# Mutating a helical minibinder against MraZ

The starting design was a 78-residue minibinder that laid its first and third helices against the transcriptional regulator MraZ from Chloroflexota. All structures and binding effects described here were computed, and none was measured.

Target sequence: MFLGQYHHNLDEKGRLTIPARFRDALVEGAYLTLGFDRNLRLLTQADFELMAEKINHLSMTDPDIRQLRRLIFANASEVQLDRLGRTLIPQFLREFCGLESEAVIVGVGEAIEIWSPAAWTEQENLIQDAEGNAQRYAELDLSI

Starting binder: SIEAELRELQRAFQSLLRRWLAGERRPDPAEVEYAESASRRLGERLAGDGSAAARDARRWRAFYRDLIRVLIRLKRES

Predicted structure:
């Protein structure tokens, strides 16, 4: 279970310190992938393998499934924590998501998200929009 | 703006994904047309724009467009 938000710096090589509370889950390996909200997702080895298995279960004869595989896996990167709990975020992913000197690391339950500060500020503004929130959540059926 | 149109495309994708996860077997044709139209409009807005913001938006448009194409063809198994 990943919880909370943390504001950390990237060093000149693009290494990002992972919050100590998250590190035990990542010791056997981790993967960076594109997120759906113009962010990155940092997955444990097990969660990445589970996602990969679900995609591989889909038919390989379908051209759209082959395109999905390229989209997800060609933009994924295996990463490791160094002795100081840092991980290198590859340059192409930093450029894709606008990561420069600072990132916001967010625990969202079963996953870790990595955001540029600008993108995270926009998400916080959306969260604080009470009228817009009521409309967005009214269409989610949280009962069934 | 570019940002506003990219958000519209992002929301269109998220709506299709949410409905598919909730058990919709086939996407609603009107919702598909809306998502494809949002992608086309953003592409037209970005044409010839060389700014950094436009380059970033092209990358995200391609990402969402491809995800939408996959969702349209996936079928929800009973």
């Amino acid at each position: 279970m990943f919880l909370g938000q943390y504001h950390h710096n990237l060093d000149e090589k693009g290494r990002l310190t992972i919050p100590a509370r998250f590190r035990d889950a990542l010791v056997e390996g981790a993967y960076l992938t594109l997120g759906f909200d113009r962010n990155l997702r940092l997955l444990t080895q097990a969660d990445f393998e589970l996602m990969a298995e679900k995609i591989n279960h889909l038919s390989m004869t379908d051209p759209d499934i082959r395109q999905l595989r390229r989209l997800i896996f060609a933009n994924a990167s295996e990463v490791q924590l160094d002795r100081l709990g840092r991980t290198l975020i590859p340059q192409f992913l930093r450029e894709f998501c606008g990561l420069e000197s600072e990132a916001v690391i967010v625990g969202v339950g079963e996953a870790i998200e990595i955001w540029s500060p600008a993108a995270w500020t926009e998400q916080e503004n959306l969260i604080q929009d009470a009228e817009g929130n009521a409309q967005r959540y009214a269409e989610l059926d949280l009962s069934i | 703006s570019i940002e506003a149109e990219l958000r519209e495309l992002q929301r269109a994708f998220q709506s299709l994904l949410r409905r598919w996860l909730a058990g919709e077997r086939r996407p609603d044709p009107a919702e598909v047309e809306y998502a494809e139209s949002a992608s086309r409009r953003l592409g037209e807005r970005l044409a010839g724009d060389g700014s950094a913001a436009a380059r970033d938006a092209r990358r995200w448009r391609a990402f969402y467009r491809d995800l939408i194409r996959v969702l349209i063809r996936l079928k929800r198994e009973s």

Helix 1 ran along the target loop containing F36, D37 and R38. Binder F13 and L17 packed against F36, Q10 and Q14 hydrogen-bonded to D37, and E3, L6 and Q10 gathered around R38. Binder R7 formed a salt bridge with target E122.

Helix 3 met the same loop through binder W60, F63, Y64 and L67, while binder R59 and W60 leaned on target F96. Farther along, binder D66, V70 and R73 faced the target helix bearing D64, Q67, L68 and L71. Each round mutated the best binder so far, called the parent.

## Round 1: F13Y+L74F

F13Y+L74F was predicted to bind far more weakly than the starting design. F13 had rested against target F36 and L74 against target L58, but the variant could not be placed with confidence. Either the added hydroxyl or the bulkier ring may have fitted poorly.

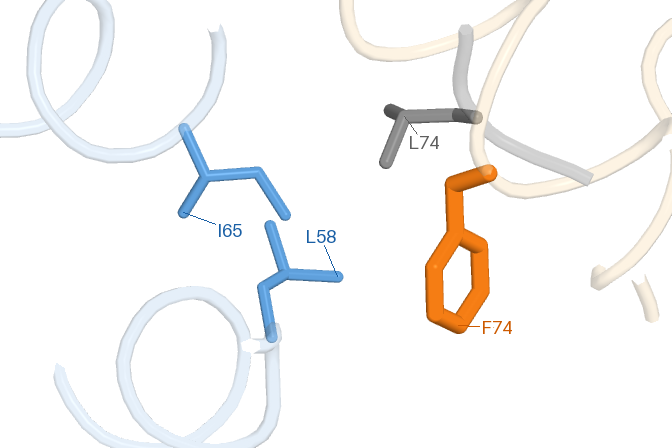
L74F beside target L58 and I65, with the old side chain gray, the new one orange and target residues blue. Here and below, any dashes link polar atoms that lie close in one sampled model; only those that persist from model to model count as bonds in the text.

## Round 2: R59E

R59E made predicted binding much weaker. The arginine had lain against target F96, and the glutamate variant had no reliable pose. Target E95 is close by, so reversing the charge plausibly introduced repulsion.

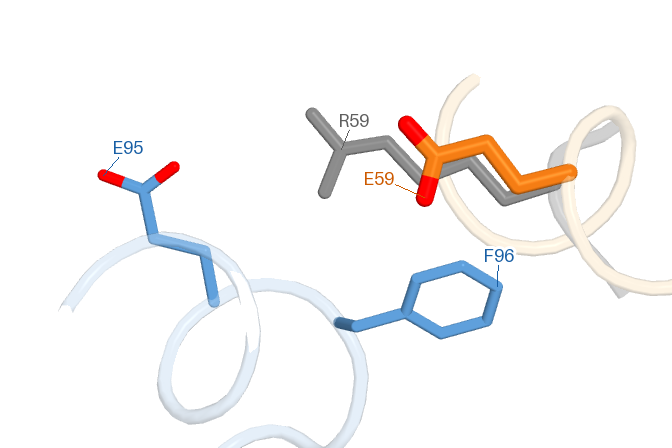
R59E near target E95 and F96, with the variant laid onto the parent's pose.

## Round 3: Q14H+S15L

Q14H+S15L was predicted to bind more tightly and became the parent. H14 kept the glutamine's hydrogen bond to target D37, added one to the backbone of target F36, and packed against that residue. Position 15 made no steady contact before or after, and some packing elsewhere disappeared, including binder L74 on target L58. A ring that both packs and hydrogen-bonds suits this loop, although neither mutation was tested alone.

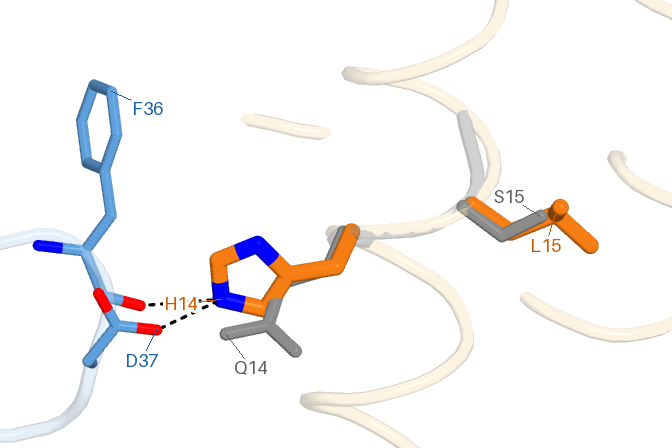
Q14H+S15L near target F36 and D37, with the old binder laid onto the new pose.

## Round 4: R59K+R73H

R59K+R73H left predicted binding about the same and was not kept. In this parent, R59 both touched target F96 and formed a salt bridge with target E95, and lysine retained only the packing. H73 replaced the arginine's salt bridge and packing at target D64 with a hydrogen bond. New contacts, binder F63 on target L71 and binder R69 on target D64, may have compensated.

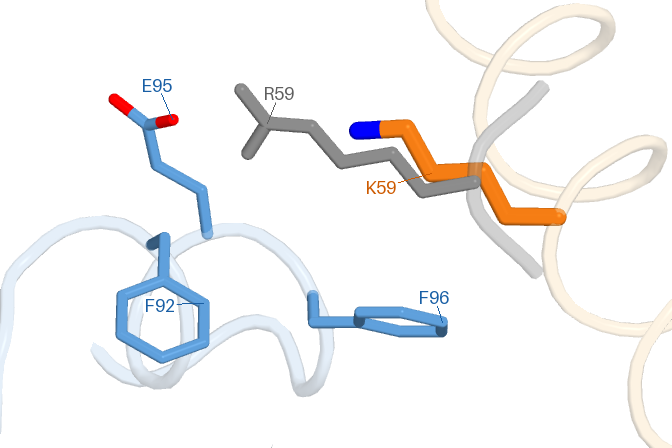
R59K beside target F92, E95 and F96.

## Round 5: E3D

With E3D, the binder was predicted to bind more weakly. Aspartate, like glutamate, formed a salt bridge with target R38 and sat near the like charge of target E122. The side chain is shorter, but the unchanged contacts do not explain the loss.

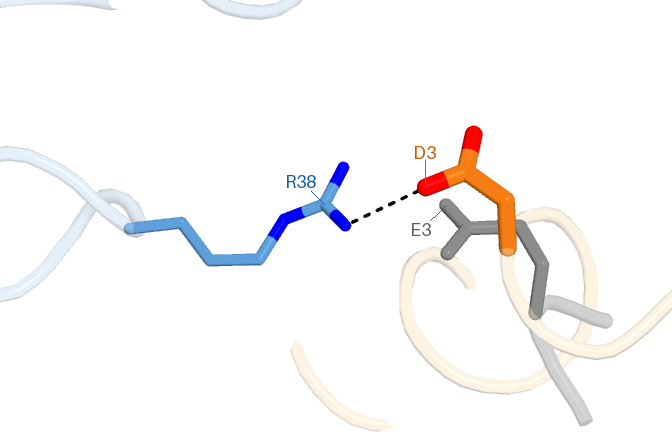
E3D beside target R38.

## Round 6: A22P+R59K

A22P+R59K made little difference to predicted binding, so the parent stayed. Neither residue at position 22 steadily touched the target. K59 again held target F96 without the bridge to E95, while binder R73 gained a bridge to target D62. Lysine thus appeared tolerable at 59, though it was only tried alongside other mutations.

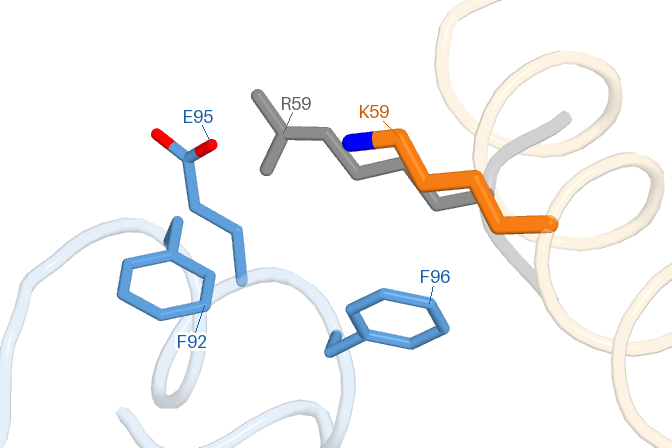
R59K with target F92, E95 and F96.

## Round 7: E3F+L21P

Predicted binding weakened with E3F+L21P. F3 packed against target R38 and E122 but gave up the salt bridge to R38. Position 21 had no steady target contact either way, although proline can distort a helix, so either mutation could have contributed.

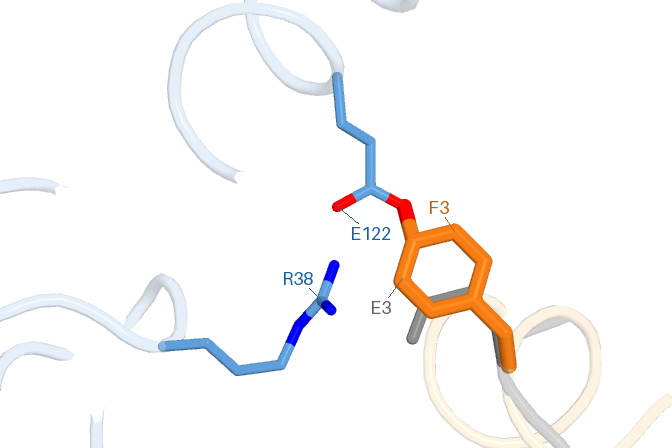
E3F near target R38 and E122, with the old binder laid onto the new pose.

## Round 8: E3F

E3F alone was also predicted to bind more weakly, so a loss did not require the proline. The ring merely grazed target R38, where glutamate had formed a salt bridge. Together with E3D, this suggested that both charge and reach mattered at position 3.

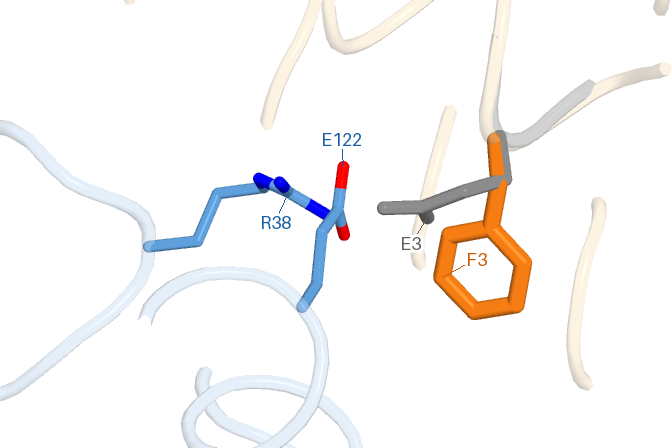
E3F beside target R38 and E122, with the parent overlaid on the variant's pose.

## Round 9: L6A

L6A was predicted to bind far more weakly. Leucine had packed against target R38, and with alanine no dependable pose emerged. Arginine has a long aliphatic stem, which a lone methyl group was probably too small to cover.

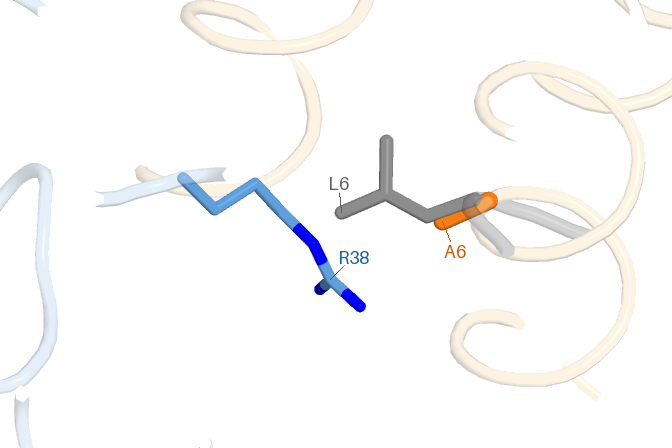
L6A beside target R38, with the variant laid onto the parent's pose.

## Round 10: D56N

D56N tightened predicted binding and was carried forward. In helix 3, the aspartate had only brushed target E95, and asparagine lightly touched both E95 and F96. With so little direct contact, the likely benefit was removing a negative charge near E95, consistent with the penalty for R59E.

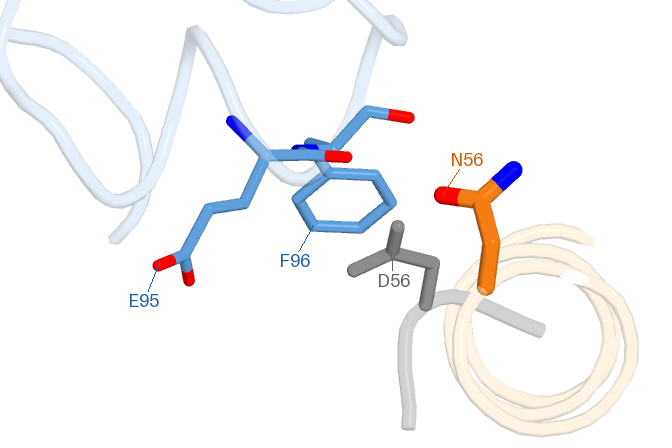
D56N beside target E95 and F96.

## Round 11: F63R+K75M

F63R+K75M was predicted to bind far more weakly than the new parent. F63 had packed against target L34 and F36, whereas K75 had no steady contact, and the variant could not be reliably positioned. Suspicion fell on the charge introduced into a hydrophobic patch, though this pair could not establish that.

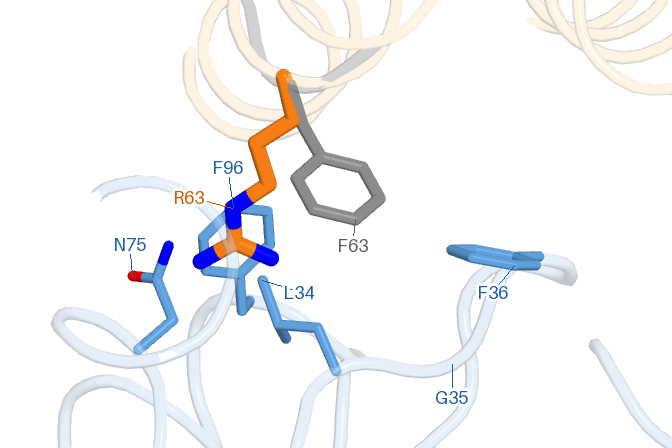
F63R near target L34, F36 and F96, with the variant laid onto the parent's pose.

## Round 12: F13Q

Modelled binding was weaker with F13Q. Glutamine exchanged the ring's packing on target F36 for a hydrogen bond to its backbone, and neighbouring binder H14 lost its hold on target F36 and D37. Contacts gained elsewhere apparently did not repay those losses.

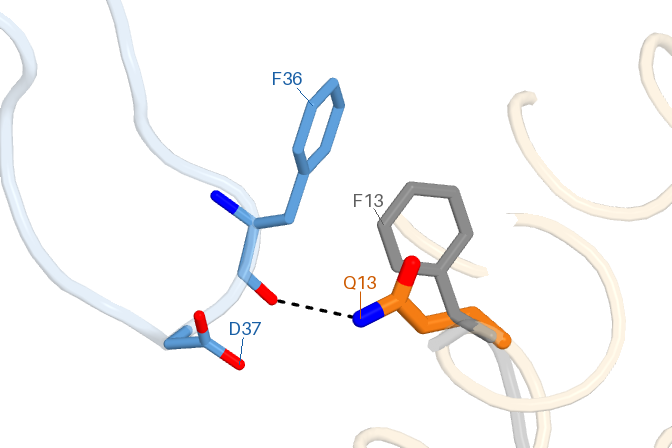
F13Q near target F36 and D37, with the old binder laid onto the new pose.

## Round 13: W60Y

W60Y brought a large drop in predicted binding. Tyrosine preserved the packing on target R38 and F96 and the hydrogen bond to the F96 backbone, but it no longer reached target C97. Binder R59 also came away from F96. The broader indole probably filled this site in a way a single ring could not.

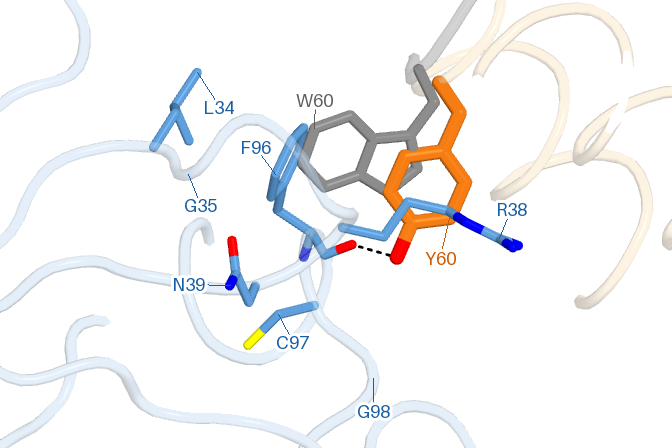
W60Y among target L34, R38, F96 and C97.

## Round 14: R26S+F63R

The R26S+F63R variant was predicted to bind far more weakly. R26 lay in a binder loop without steady target contact, while F63 had sat on target L34 and F36. As in round 11, no trustworthy pose was found, which pointed toward the shared mutation.

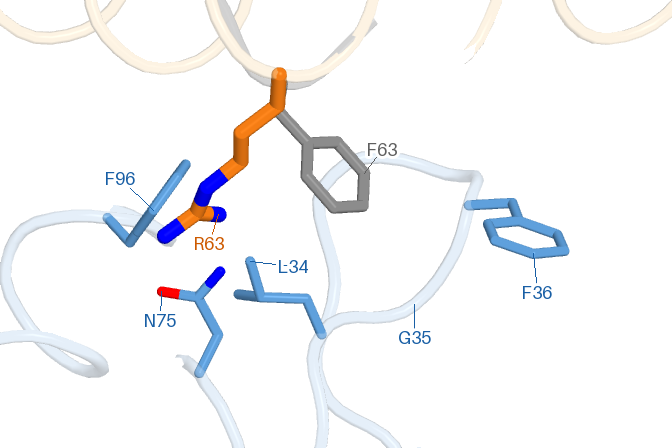
F63R beside target L34, F36 and F96, with the variant overlaid on the parent's pose.

## Round 15: L6Q+L67W

L6Q+L67W was predicted to bind about as tightly as the parent and was set aside. W67 kept the leucine's contacts with target F36 and L71 and extended to L68 and I72. Meanwhile Q6 scarcely touched target R38, and binder E3 lost its salt bridge there. A gain on helix 3 may have offset a loss on helix 1, but the two were never separated.

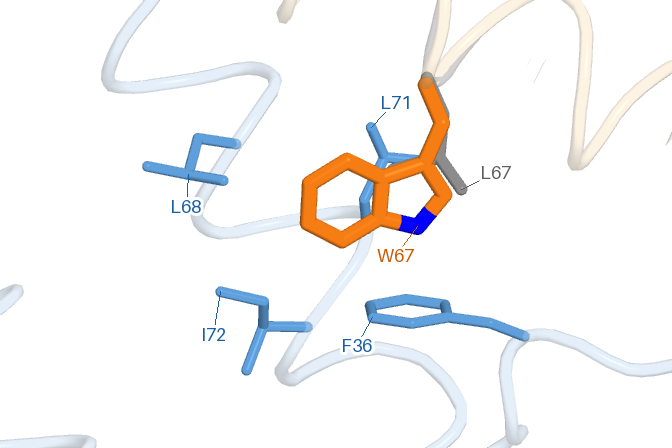
L67W among target F36, L68, L71 and I72.

## Round 16: F63R

F63R by itself was predicted to bind far more weakly. Once the ring that had packed on target L34 and F36 was replaced, the pose again became uncertain. This mutation was enough to account for rounds 11 and 14, probably because burying a charge against nonpolar side chains is costly.

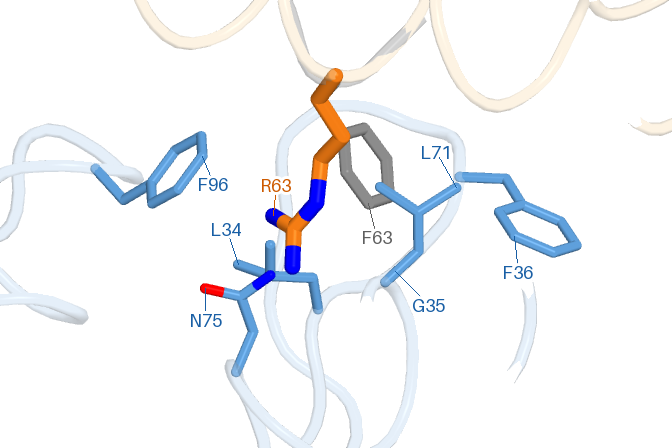
F63R near target L34, F36 and L71, with the variant laid onto the parent's pose.

## Round 17: E3D+R59E

Predicted binding fell steeply with E3D+R59E. D3 still bridged to target R38, now with the like charge of target E122 nearby, and E59 still lay against target F96. Each mutation had been unfavorable alone. The preserved contacts explain little, though an acid near target E95 remained a plausible liability.

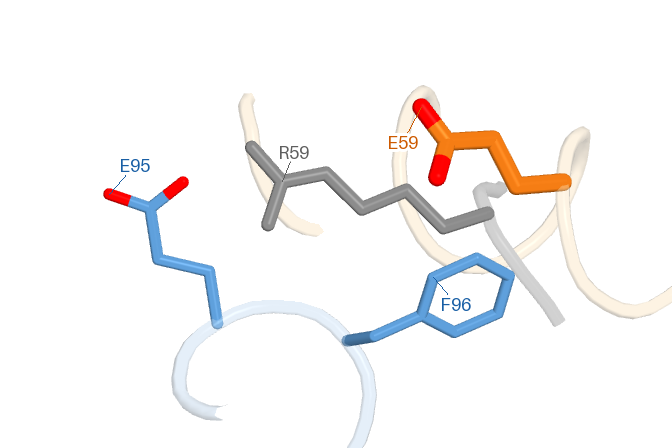
R59E beside target E95 and F96.

## Round 18: L6F

L6F was predicted to bind more weakly. Phenylalanine packed against target R38 as leucine had, but binder Y64 lost its own packing on that arginine. The ring may have crowded a shared site, where alanine had seemed too small.

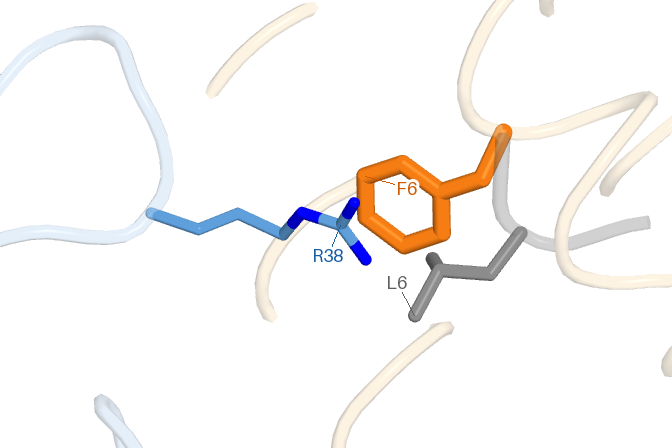
L6F beside target R38.

## Round 19: D66A

With D66A, the binder was predicted to bind more tightly, and the mutation was kept. Aspartate had lain against target L71, whereas alanine settled on target L68. Binder W60 also gained packing on target L34, and binder R69 on target D64. Alanine favors helices and probably suited this leucine-lined surface better than a carboxylate did.

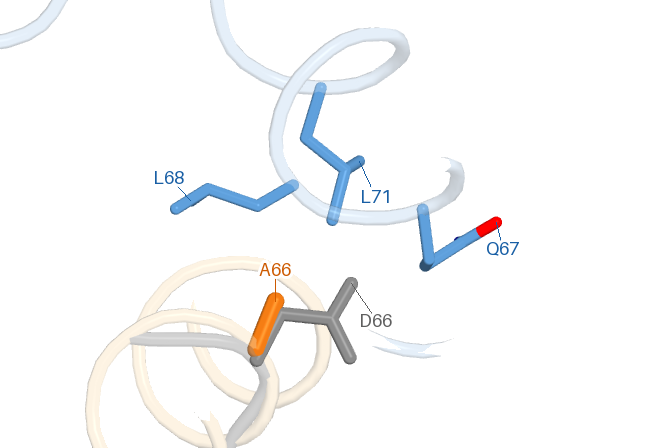
D66A near target Q67, L68 and L71, with the old binder laid onto the new pose.

## The final design: Q14H+S15L+D56N+D66A

The best design carried Q14H+S15L+D56N+D66A. It was predicted to bind far more tightly than the start, and its interface was modelled with confidence.

Final binder: SIEAELRELQRAFHLLLRRWLAGERRPDPAEVEYAESASRRLGERLAGDGSAAARNARRWRAFYRALIRVLIRLKRES

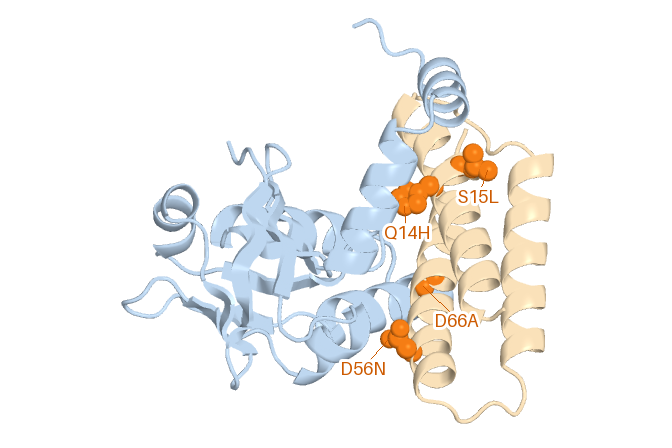
The final complex, with the target pale blue, the binder pale orange and the side chains of Q14H+S15L+D56N+D66A as orange spheres.

## What MraZ wants from a binder

The predictions favor a hydrophobic collar around target F36, made of binder F13, L17, F63, Y64 and L67, with tryptophan at 60 spanning target L34, R38, F96 and C97. Histidine at 14, introduced together with leucine at 15, adds packing and hydrogen bonding at the same loop. Beside target R38, they favor a medium-sized aliphatic residue at binder position 6 and glutamate at 3.

Toward the edges, they favor a neutral residue at 56 and a positive one at 59 near target E95, and a small nonpolar residue at 66 against target L68. Binder R69 and R73 complement target D64, with R73 also reaching D62, although an arginine at 73 did not appear essential.

The changes to avoid, by these predictions, are arginine at binder position 63, a smaller ring at 60, glutamine in place of the ring at 13, alanine or phenylalanine at 6, aspartate or phenylalanine at 3, and acidic side chains at 56, 59 or 66.